# Shaping a nanobody against a bacterial carrier domain

The target was a bacterial carrier domain-containing protein.

Target sequence: MTDAEILTLMQSSLDEVAPGWSKDVKELAPSVKFRDMNVDSVQIMEMVGIIEEQVDVQFADEDLATISKVGDMLALIKKVTA

Starting nanobody, numbered sequentially along its chain: QVKLEESGGGSVQTGGSLRLTCAASGRVSSRFIVGWFRQAPGKEREFVSGIWLSSGRTGYADSVKGRFTISRDNAKNTVDLQMNSLKPEDTAIYYCAAKYIFFRDHRPEDFVYWGQGTQVTVSS

Every structure and outcome described here came from computational prediction, and none was measured in a laboratory.

## 1. Ser54His/Ile101Asn

Ser54His/Ile101Asn ranked far lower than the starting design. In the nanobody's CDR2, Ser54 had hydrogen-bonded to target Asp61, while Ile101 in CDR3 had rested against target Asp61 and Leu64. The variant could not be placed reliably on the target, so its contacts were unknown. Histidine may have been too bulky for the serine's site, or asparagine too polar beside a leucine.

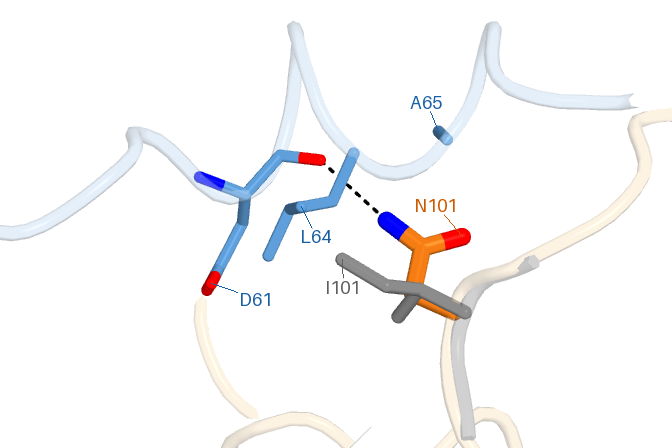
Ile101Asn, with the old side chain in gray, the new one in orange, and target Asp61, Leu64 and Ala65 in blue. These views use one predicted model apiece and draw its polar contacts as dashes; the discussion ignores those that don't recur across predictions.

## 2. Phe103Tyr

Phe103Tyr brought a predicted gain over the starting design and became the running best. The CDR3 phenylalanine had lain against target Phe34, Arg35, Ile44 and Ser68. Tyrosine kept all but Ile44, and its backbone formed a hydrogen bond with the backbone of target Ile67. That bond did not involve the added hydroxyl, which may instead have suited the partly polar surroundings and shifted how the ring sat.

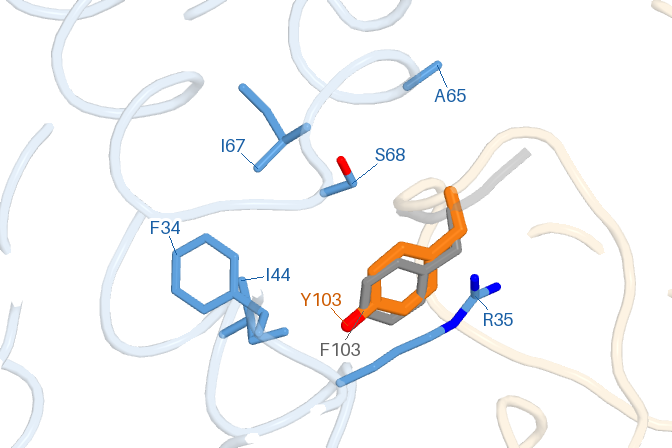
Phe103Tyr among target Phe34, Arg35, Ile44, Ile67 and Ser68.

## 3. Arg31Asn/Ile101Ser

With Arg31Asn/Ile101Ser, the modelled interaction became much weaker than in the running best, and no dependable complex emerged. Arg31 in CDR1 had formed salt bridges with target Glu52 and Asp61, hydrogen-bonded to the Phe59 backbone, and leaned on Met45 and Leu64. Asparagine lacked its charge and reach, while serine removed the nonpolar bulk that binder Ile101 had offered target Leu64. Either mutation could have been costly.

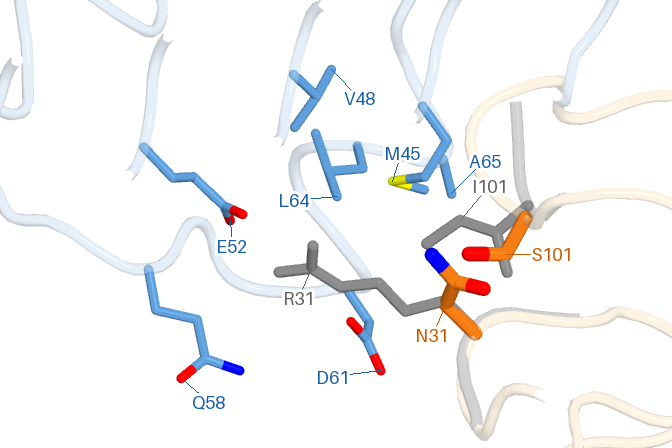
Arg31Asn/Ile101Ser, superimposed on the earlier design's pose, near target Met45, Glu52, Asp61 and Leu64.

## 4. Arg107Thr

Arg107Thr ranked lower than the running best. The CDR3 arginine had lain against target Arg35 despite their shared positive charge, whereas threonine only grazed it. Arginines can stack together when nearby carboxylates offset their repulsion, as the binder's Asp105 and Asp110 may have done here. The lost contact apparently outweighed any electrostatic relief.

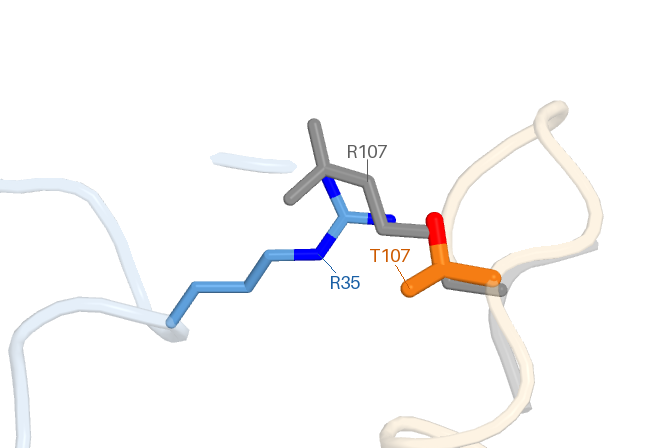
Arg107Thr beside target Arg35.

## 5. Ser29Asp/Trp52Phe

Ser29Asp/Trp52Phe strengthened the modelled interaction, and both mutations joined Tyr103 in the running best. Position 29 in CDR1 had no persistent target contact as either serine or aspartate. In CDR2, Trp52 had also stayed clear, and the smaller phenylalanine merely brushed target Ala65. These contacts did not explain the gain, and neither mutation could be credited alone.

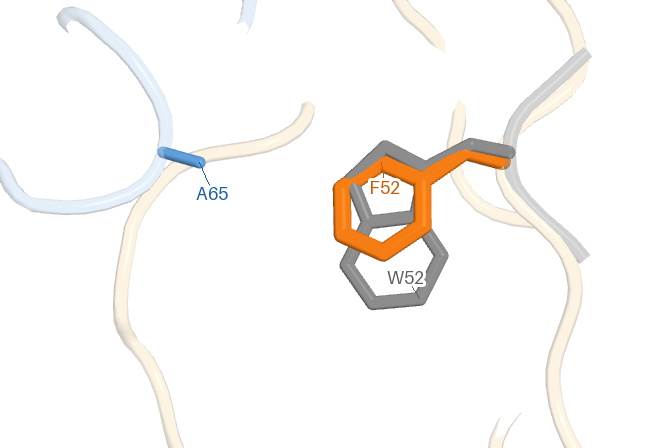
Trp52Phe near target Ala65.

## 6. Arg31Lys/Tyr103His/Arg107Glu/Tyr113Val

Arg31Lys/Tyr103His/Arg107Glu/Tyr113Val produced a large predicted loss against the running best and left the binding geometry uncertain. Lysine kept the charge at binder position 31 but lacked the branched guanidinium that had served target Glu52, Asp61 and Phe59. In CDR3, histidine offered a smaller ring to target Phe34, and valine a shorter reach toward Val42. Glutamate might have attracted target Arg35, but any such benefit was hidden in the combination.

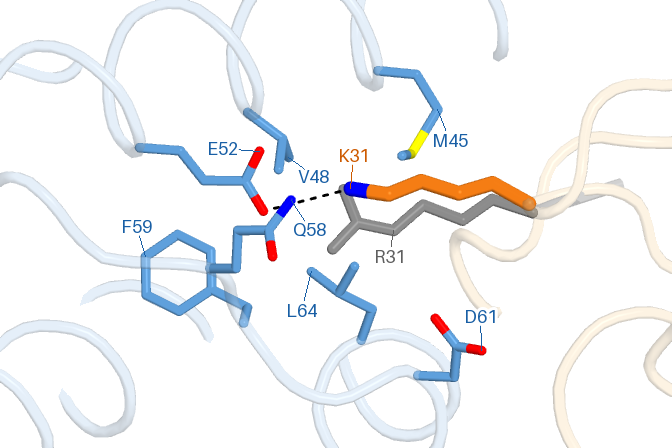
Arg31Lys with target Met45, Glu52, Phe59, Asp61 and Leu64.

## 7. Val112Thr/Tyr113Pro

The Val112Thr/Tyr113Pro variant ranked below the running best. Near the end of CDR3, Val112 had touched target Asp40 and Val42, and Tyr113 had also met Val42. Neither replacement held a lasting contact. Uncovering the target's nonpolar Val42 was a plausible cause, although the effects of the two mutations could not be separated.

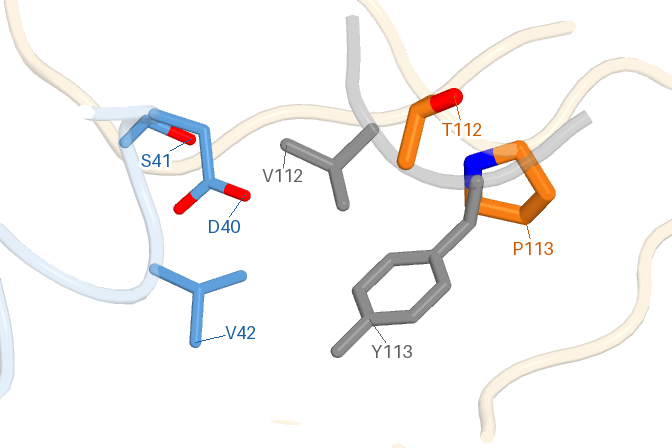
Val112Thr/Tyr113Pro opposite target Asp40, Ser41 and Val42.

## 8. Phe52Trp/Lys99Arg/Phe102Leu/Tyr103Phe

Phe52Trp/Lys99Arg/Phe102Leu/Tyr103Phe ranked far below the running best. Phe102 in CDR3 had spanned target Ser41, Ile44, Met45, Val48, Leu64 and Ile67, but leucine no longer reached Val48, Leu64 or Ile67. The binder's reversions at 52 and 103 gave up the light touch on target Ala65 and the backbone bond to Ile67, while position 99 still only skimmed Ser41. Incomplete filling of the hydrophobic patch probably contributed, though it was not tested alone.

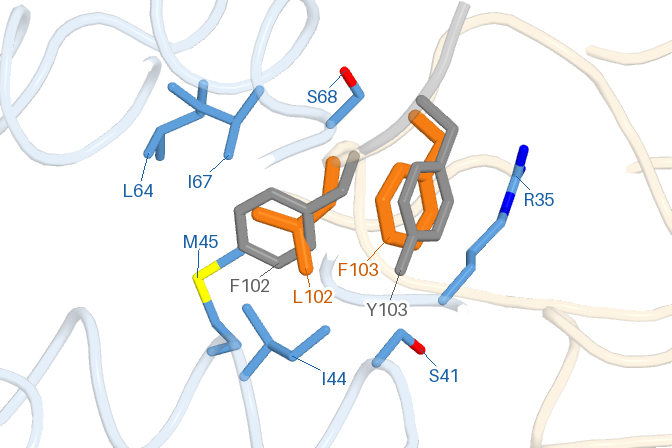
Phe102Leu/Tyr103Phe with target Arg35, Ile44, Met45, Leu64 and Ile67.

## 9. Tyr103Trp

Tyr103Trp gave a predicted loss relative to the running best. The larger ring retained target Phe34, Arg35 and Ser68 and also reached Ser41 and Ile44, but the backbone hydrogen bond to Ile67 disappeared. Accommodating the indole may have displaced the CDR3 main chain, so that broader contact came with a poorer fit.

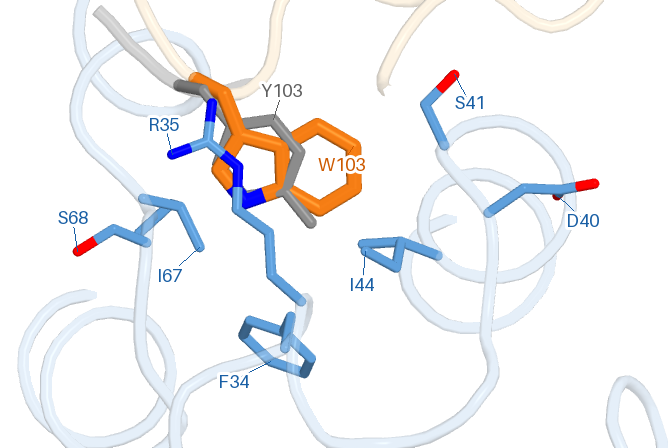
Tyr103Trp among target Phe34, Arg35, Ser41, Ile44, Ile67 and Ser68.

## 10. Arg31Val/Tyr100Met/Ile101Asn/Phe102Tyr

After Arg31Val/Tyr100Met/Ile101Asn/Phe102Tyr, the modelled interaction was far weaker than in the running best, with no trustworthy placement of the nanobody. Valine could not reproduce the salt bridges to target Glu52 and Asp61. In CDR3, methionine replaced a ring that had covered target Ser41, Val42 and Met45, while Asn101 and Tyr102 introduced polar groups where nonpolar side chains had met Leu64. Any of these changes could have contributed.

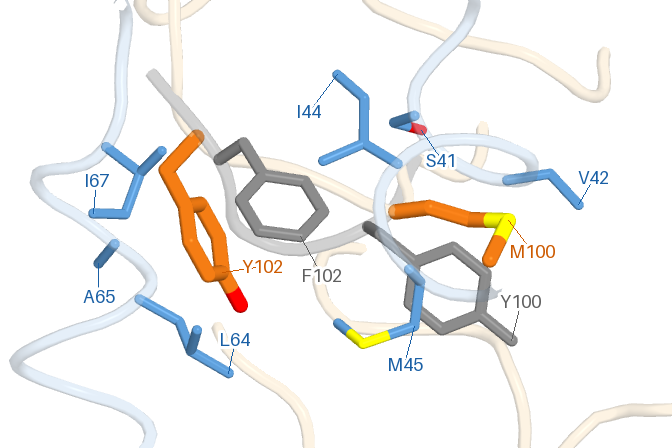
Tyr100Met/Phe102Tyr, overlaid on the earlier design's pose, with target Ser41, Val42, Ile44, Met45 and Leu64.

## 11. Lys99Arg/Arg104Glu/His106Asn/Tyr113Pro

Lys99Arg/Arg104Glu/His106Asn/Tyr113Pro ranked higher than the running best, and all four CDR3 mutations were carried forward. Locally, little improved: position 99 still grazed target Ser41, 104 still met Thr66, 106 remained out of contact, and 113 lost Val42.

Elsewhere the interface rearranged. In CDR1, Asp29 came against target Met45 as binder Arg31 left it. Binder Phe32 gained target Ser41 and Val42, which binder Phe102 and Tyr100, respectively, gave up. This new cover for Val42 may have made Pro113 tolerable, and Glu104 might have favored a different loop arrangement, but no single mutation could claim the gain.

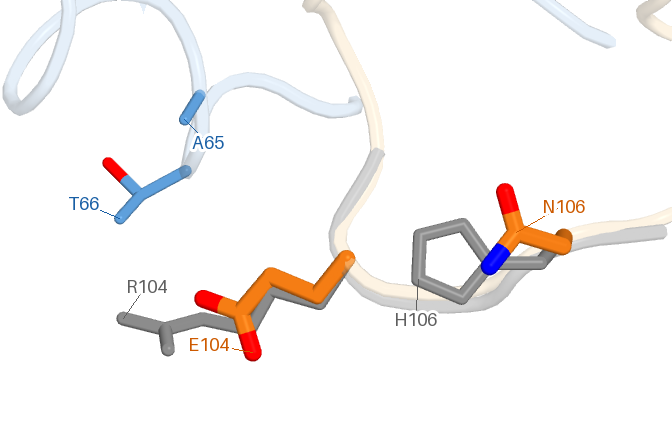
Arg104Glu/His106Asn near target Ala65 and Thr66.

## 12. Tyr100Ile

Tyr100Ile caused a large predicted loss against the new running best. The CDR3 tyrosine had hydrogen-bonded through its backbone to target Ser41 and lain across Ser41, Ile44, Met45 and Val48. With isoleucine, no well-defined complex was predicted. Hydrophobicity alone seemed insufficient, perhaps because a short, branched side chain could not cover this helical surface as the flat ring had.

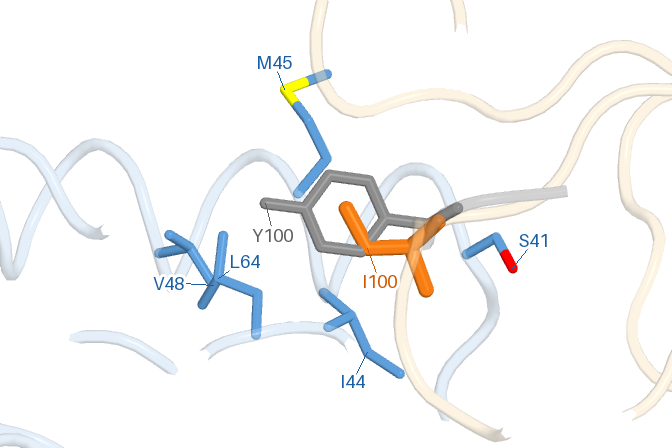
Tyr100Ile beside target Ser41, Ile44, Met45 and Val48.

## 13. Phe102Ile/Glu104Ser

Phe102Ile/Glu104Ser ranked much lower than the running best. Binder Phe102 had nestled among target Phe34, Ile44, Met47, Val48, Leu64 and Ile67, of which isoleucine retained only Ile44 and Ile67. Position 104 exchanged its contact with target Thr66 for a faint one with Arg35. Binder Phe32 also lost target Ser41 and Val42, and binder Tyr103 lost its backbone bond. As in variant 8, an aliphatic residue seemed to underfill the hydrophobic patch, although Ser104 may have shared responsibility.

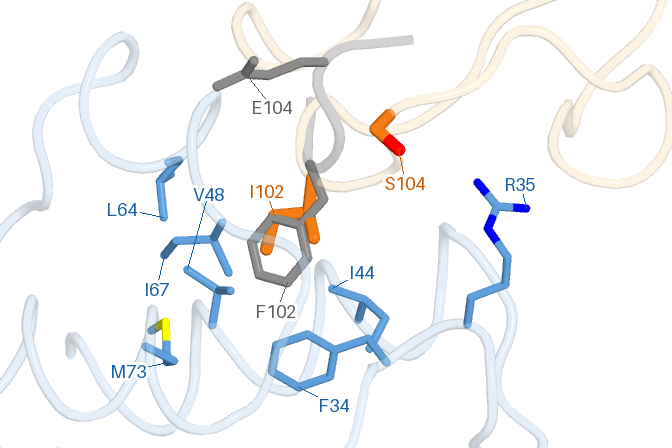
Phe102Ile/Glu104Ser with target Phe34, Arg35, Ile44, Val48, Leu64 and Ile67.

## 14. Tyr100Lys

Compared with the running best, Tyr100Lys greatly weakened the modelled interaction, and the nanobody's position became uncertain. A flexible, charged chain replaced the ring that had covered target Ile44, Met45 and Val48. Together with the isoleucine variant, this suggested that neither length nor nonpolar character could substitute for tyrosine's broad face.

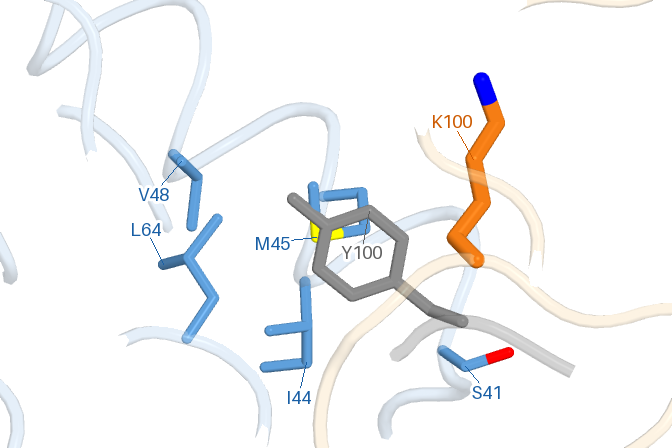
Tyr100Lys beside target Ser41, Ile44, Met45 and Val48.

## 15. Tyr103Phe/Glu104Asp

Tyr103Phe/Glu104Asp led to a large predicted loss relative to the running best. Phenylalanine kept target Phe34, Arg35 and Ser68, preserved the backbone bond to Ile67, and added another to Ala65. The shorter aspartate lost target Thr66 and scarcely reached Ala65. These modest changes did not account for the size of the loss, but they showed that the Ile67 bond alone did not secure a high rank.

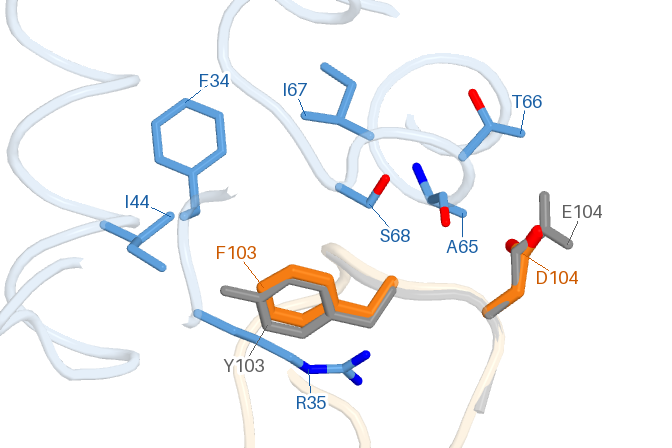
Tyr103Phe/Glu104Asp with target Phe34, Arg35, Ala65, Thr66, Ile67 and Ser68.

## 16. Arg31Val/Phe32His/Arg99Asn/Arg107Tyr

Arg31Val/Phe32His/Arg99Asn/Arg107Tyr fell far below the running best in rank and yielded no credible binding geometry. In CDR1, valine removed the charge that had paired with target Glu52 and Asp61, and histidine put a more polar ring where Phe32 had met target Ser41, Val42 and Met45. The CDR3 mutations replaced arginines that had brushed target Ser41 and rested on Arg35. Losing the salt bridges was one likely cause among several.

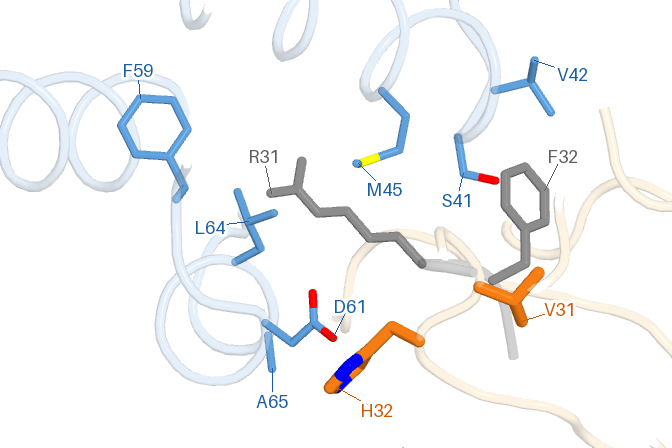
Arg31Val/Phe32His near target Ser41, Val42, Met45, Phe59 and Asp61.

## 17. Arg31Ser/Phe32Tyr/Ile101Leu/Tyr103Arg

With Arg31Ser/Phe32Tyr/Ile101Leu/Tyr103Arg, the modelled interaction grew much weaker than in the running best, and new contacts could not be assigned. Serine lacked the charge for target Glu52 and Asp61, and tyrosine added a hydroxyl to the ring that had faced Val42 and Met45. Leucine altered the branching beside target Asp61, Leu64 and Ala65, while arginine risked repulsion from Arg35. Their separate costs remained unknown.

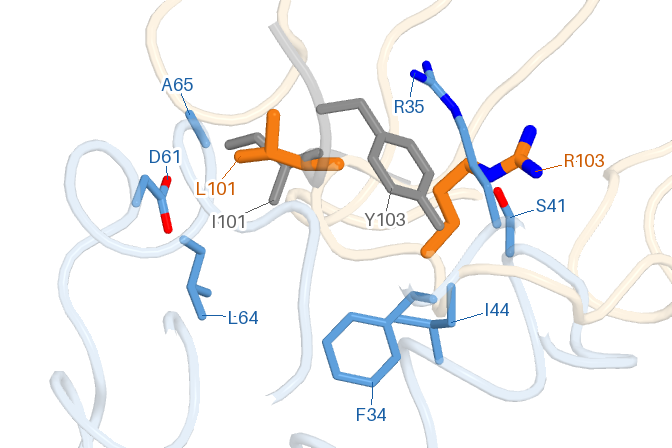
Ile101Leu/Tyr103Arg, superimposed on the earlier design's pose, with target Phe34, Arg35, Asp61 and Leu64.

## 18. Asp29Ser/Phe32Leu/Arg99Lys/Tyr103Phe

Asp29Ser/Phe32Leu/Arg99Lys/Tyr103Phe ranked far lower than the running best. In CDR1, position 29 lost target Met45, and position 32 lost Ser41, Val42 and Met45. Position 99 still skimmed target Ser41, while 103 gained Ile44 but lost Ser68 and the Ile67 backbone bond. Binder Tyr100 also shifted from target Ile44 and Val48 to Val42, and binder Phe102 from target Phe34 to Ser41. This partial undoing of the arrangement in variant 11 may have explained the loss.

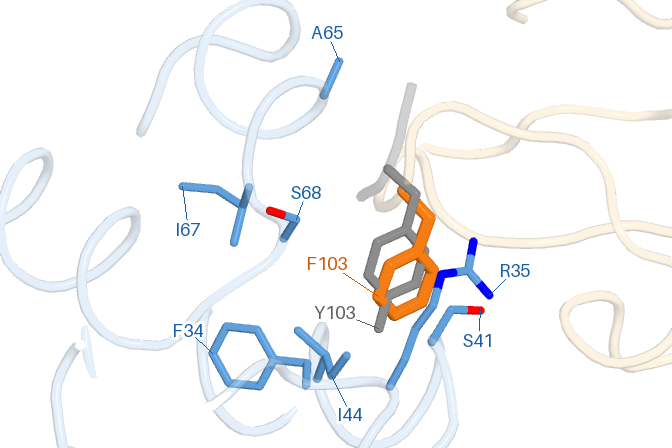
Tyr103Phe among target Phe34, Arg35, Ile44, Ile67 and Ser68.

## 19. Tyr103Glu

Tyr103Glu brought a large predicted loss against the running best, with no reliable model of the complex. Although glutamate could in principle have paired with target Arg35, it lacked the ring that had lain against Phe34, Arg35 and Ser68. The site appeared to depend more on aromatic shape than on complementary charge.

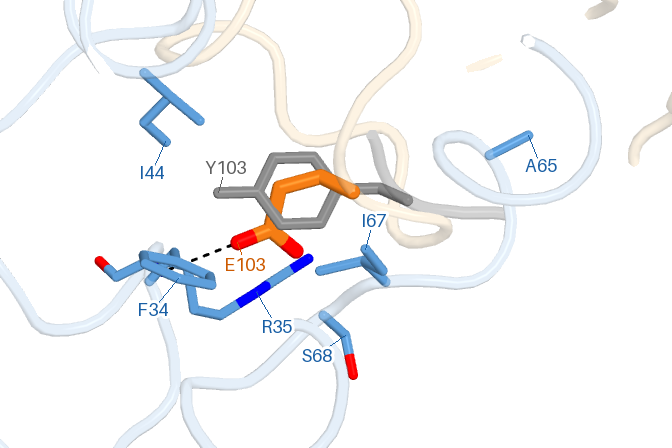
Tyr103Glu among target Phe34, Arg35, Ile67 and Ser68.

## The resulting design

Variant 11 was the overall best, ranking far higher than the start with a confidently predicted interface. It carried Ser29Asp/Trp52Phe/Lys99Arg/Phe103Tyr/Arg104Glu/His106Asn/Tyr113Pro.

Final sequence: QVKLEESGGGSVQTGGSLRLTCAASGRVDSRFIVGWFRQAPGKEREFVSGIFLSSGRTGYADSVKGRFTISRDNAKNTVDLQMNSLKPEDTAIYYCAARYIFYEDNRPEDFVPWGQGTQVTVSS

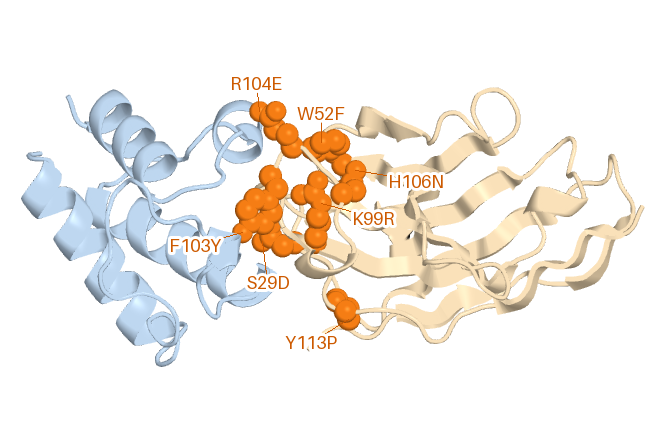
The whole final complex, with the target in pale blue, the binder in pale orange, and side chains that differ from the start as orange spheres.

## What the target wanted from a binder

The predictions favored a largely aromatic CDR3 core. Tyr100 covered target Ile44, Met45 and Val48, Ile101 met Leu64, and Phe102 filled the patch running from Phe34 to Ile67. At binder position 103, tyrosine outranked phenylalanine, tryptophan and glutamate in single comparisons.

Around that core, they favored binder Arg31 bridging target Glu52 and Asp61, and binder Phe32 covering Val42 and Met45, though both were changed only in combinations. Binder Ser54 supplied a hydrogen bond to target Asp61, and binder Glu104 reached Thr66. Target Arg35 was held by the binder's Asp105 and Asp110, with Arg107 alongside.

The changes to avoid, by these predictions, were replacing the rings at binder positions 32, 100, 102 or 103 with aliphatic or charged side chains, making 101 polar, and giving up Arg31. Even trading Arg107 for threonine, which removed an apparent charge clash, was disfavored.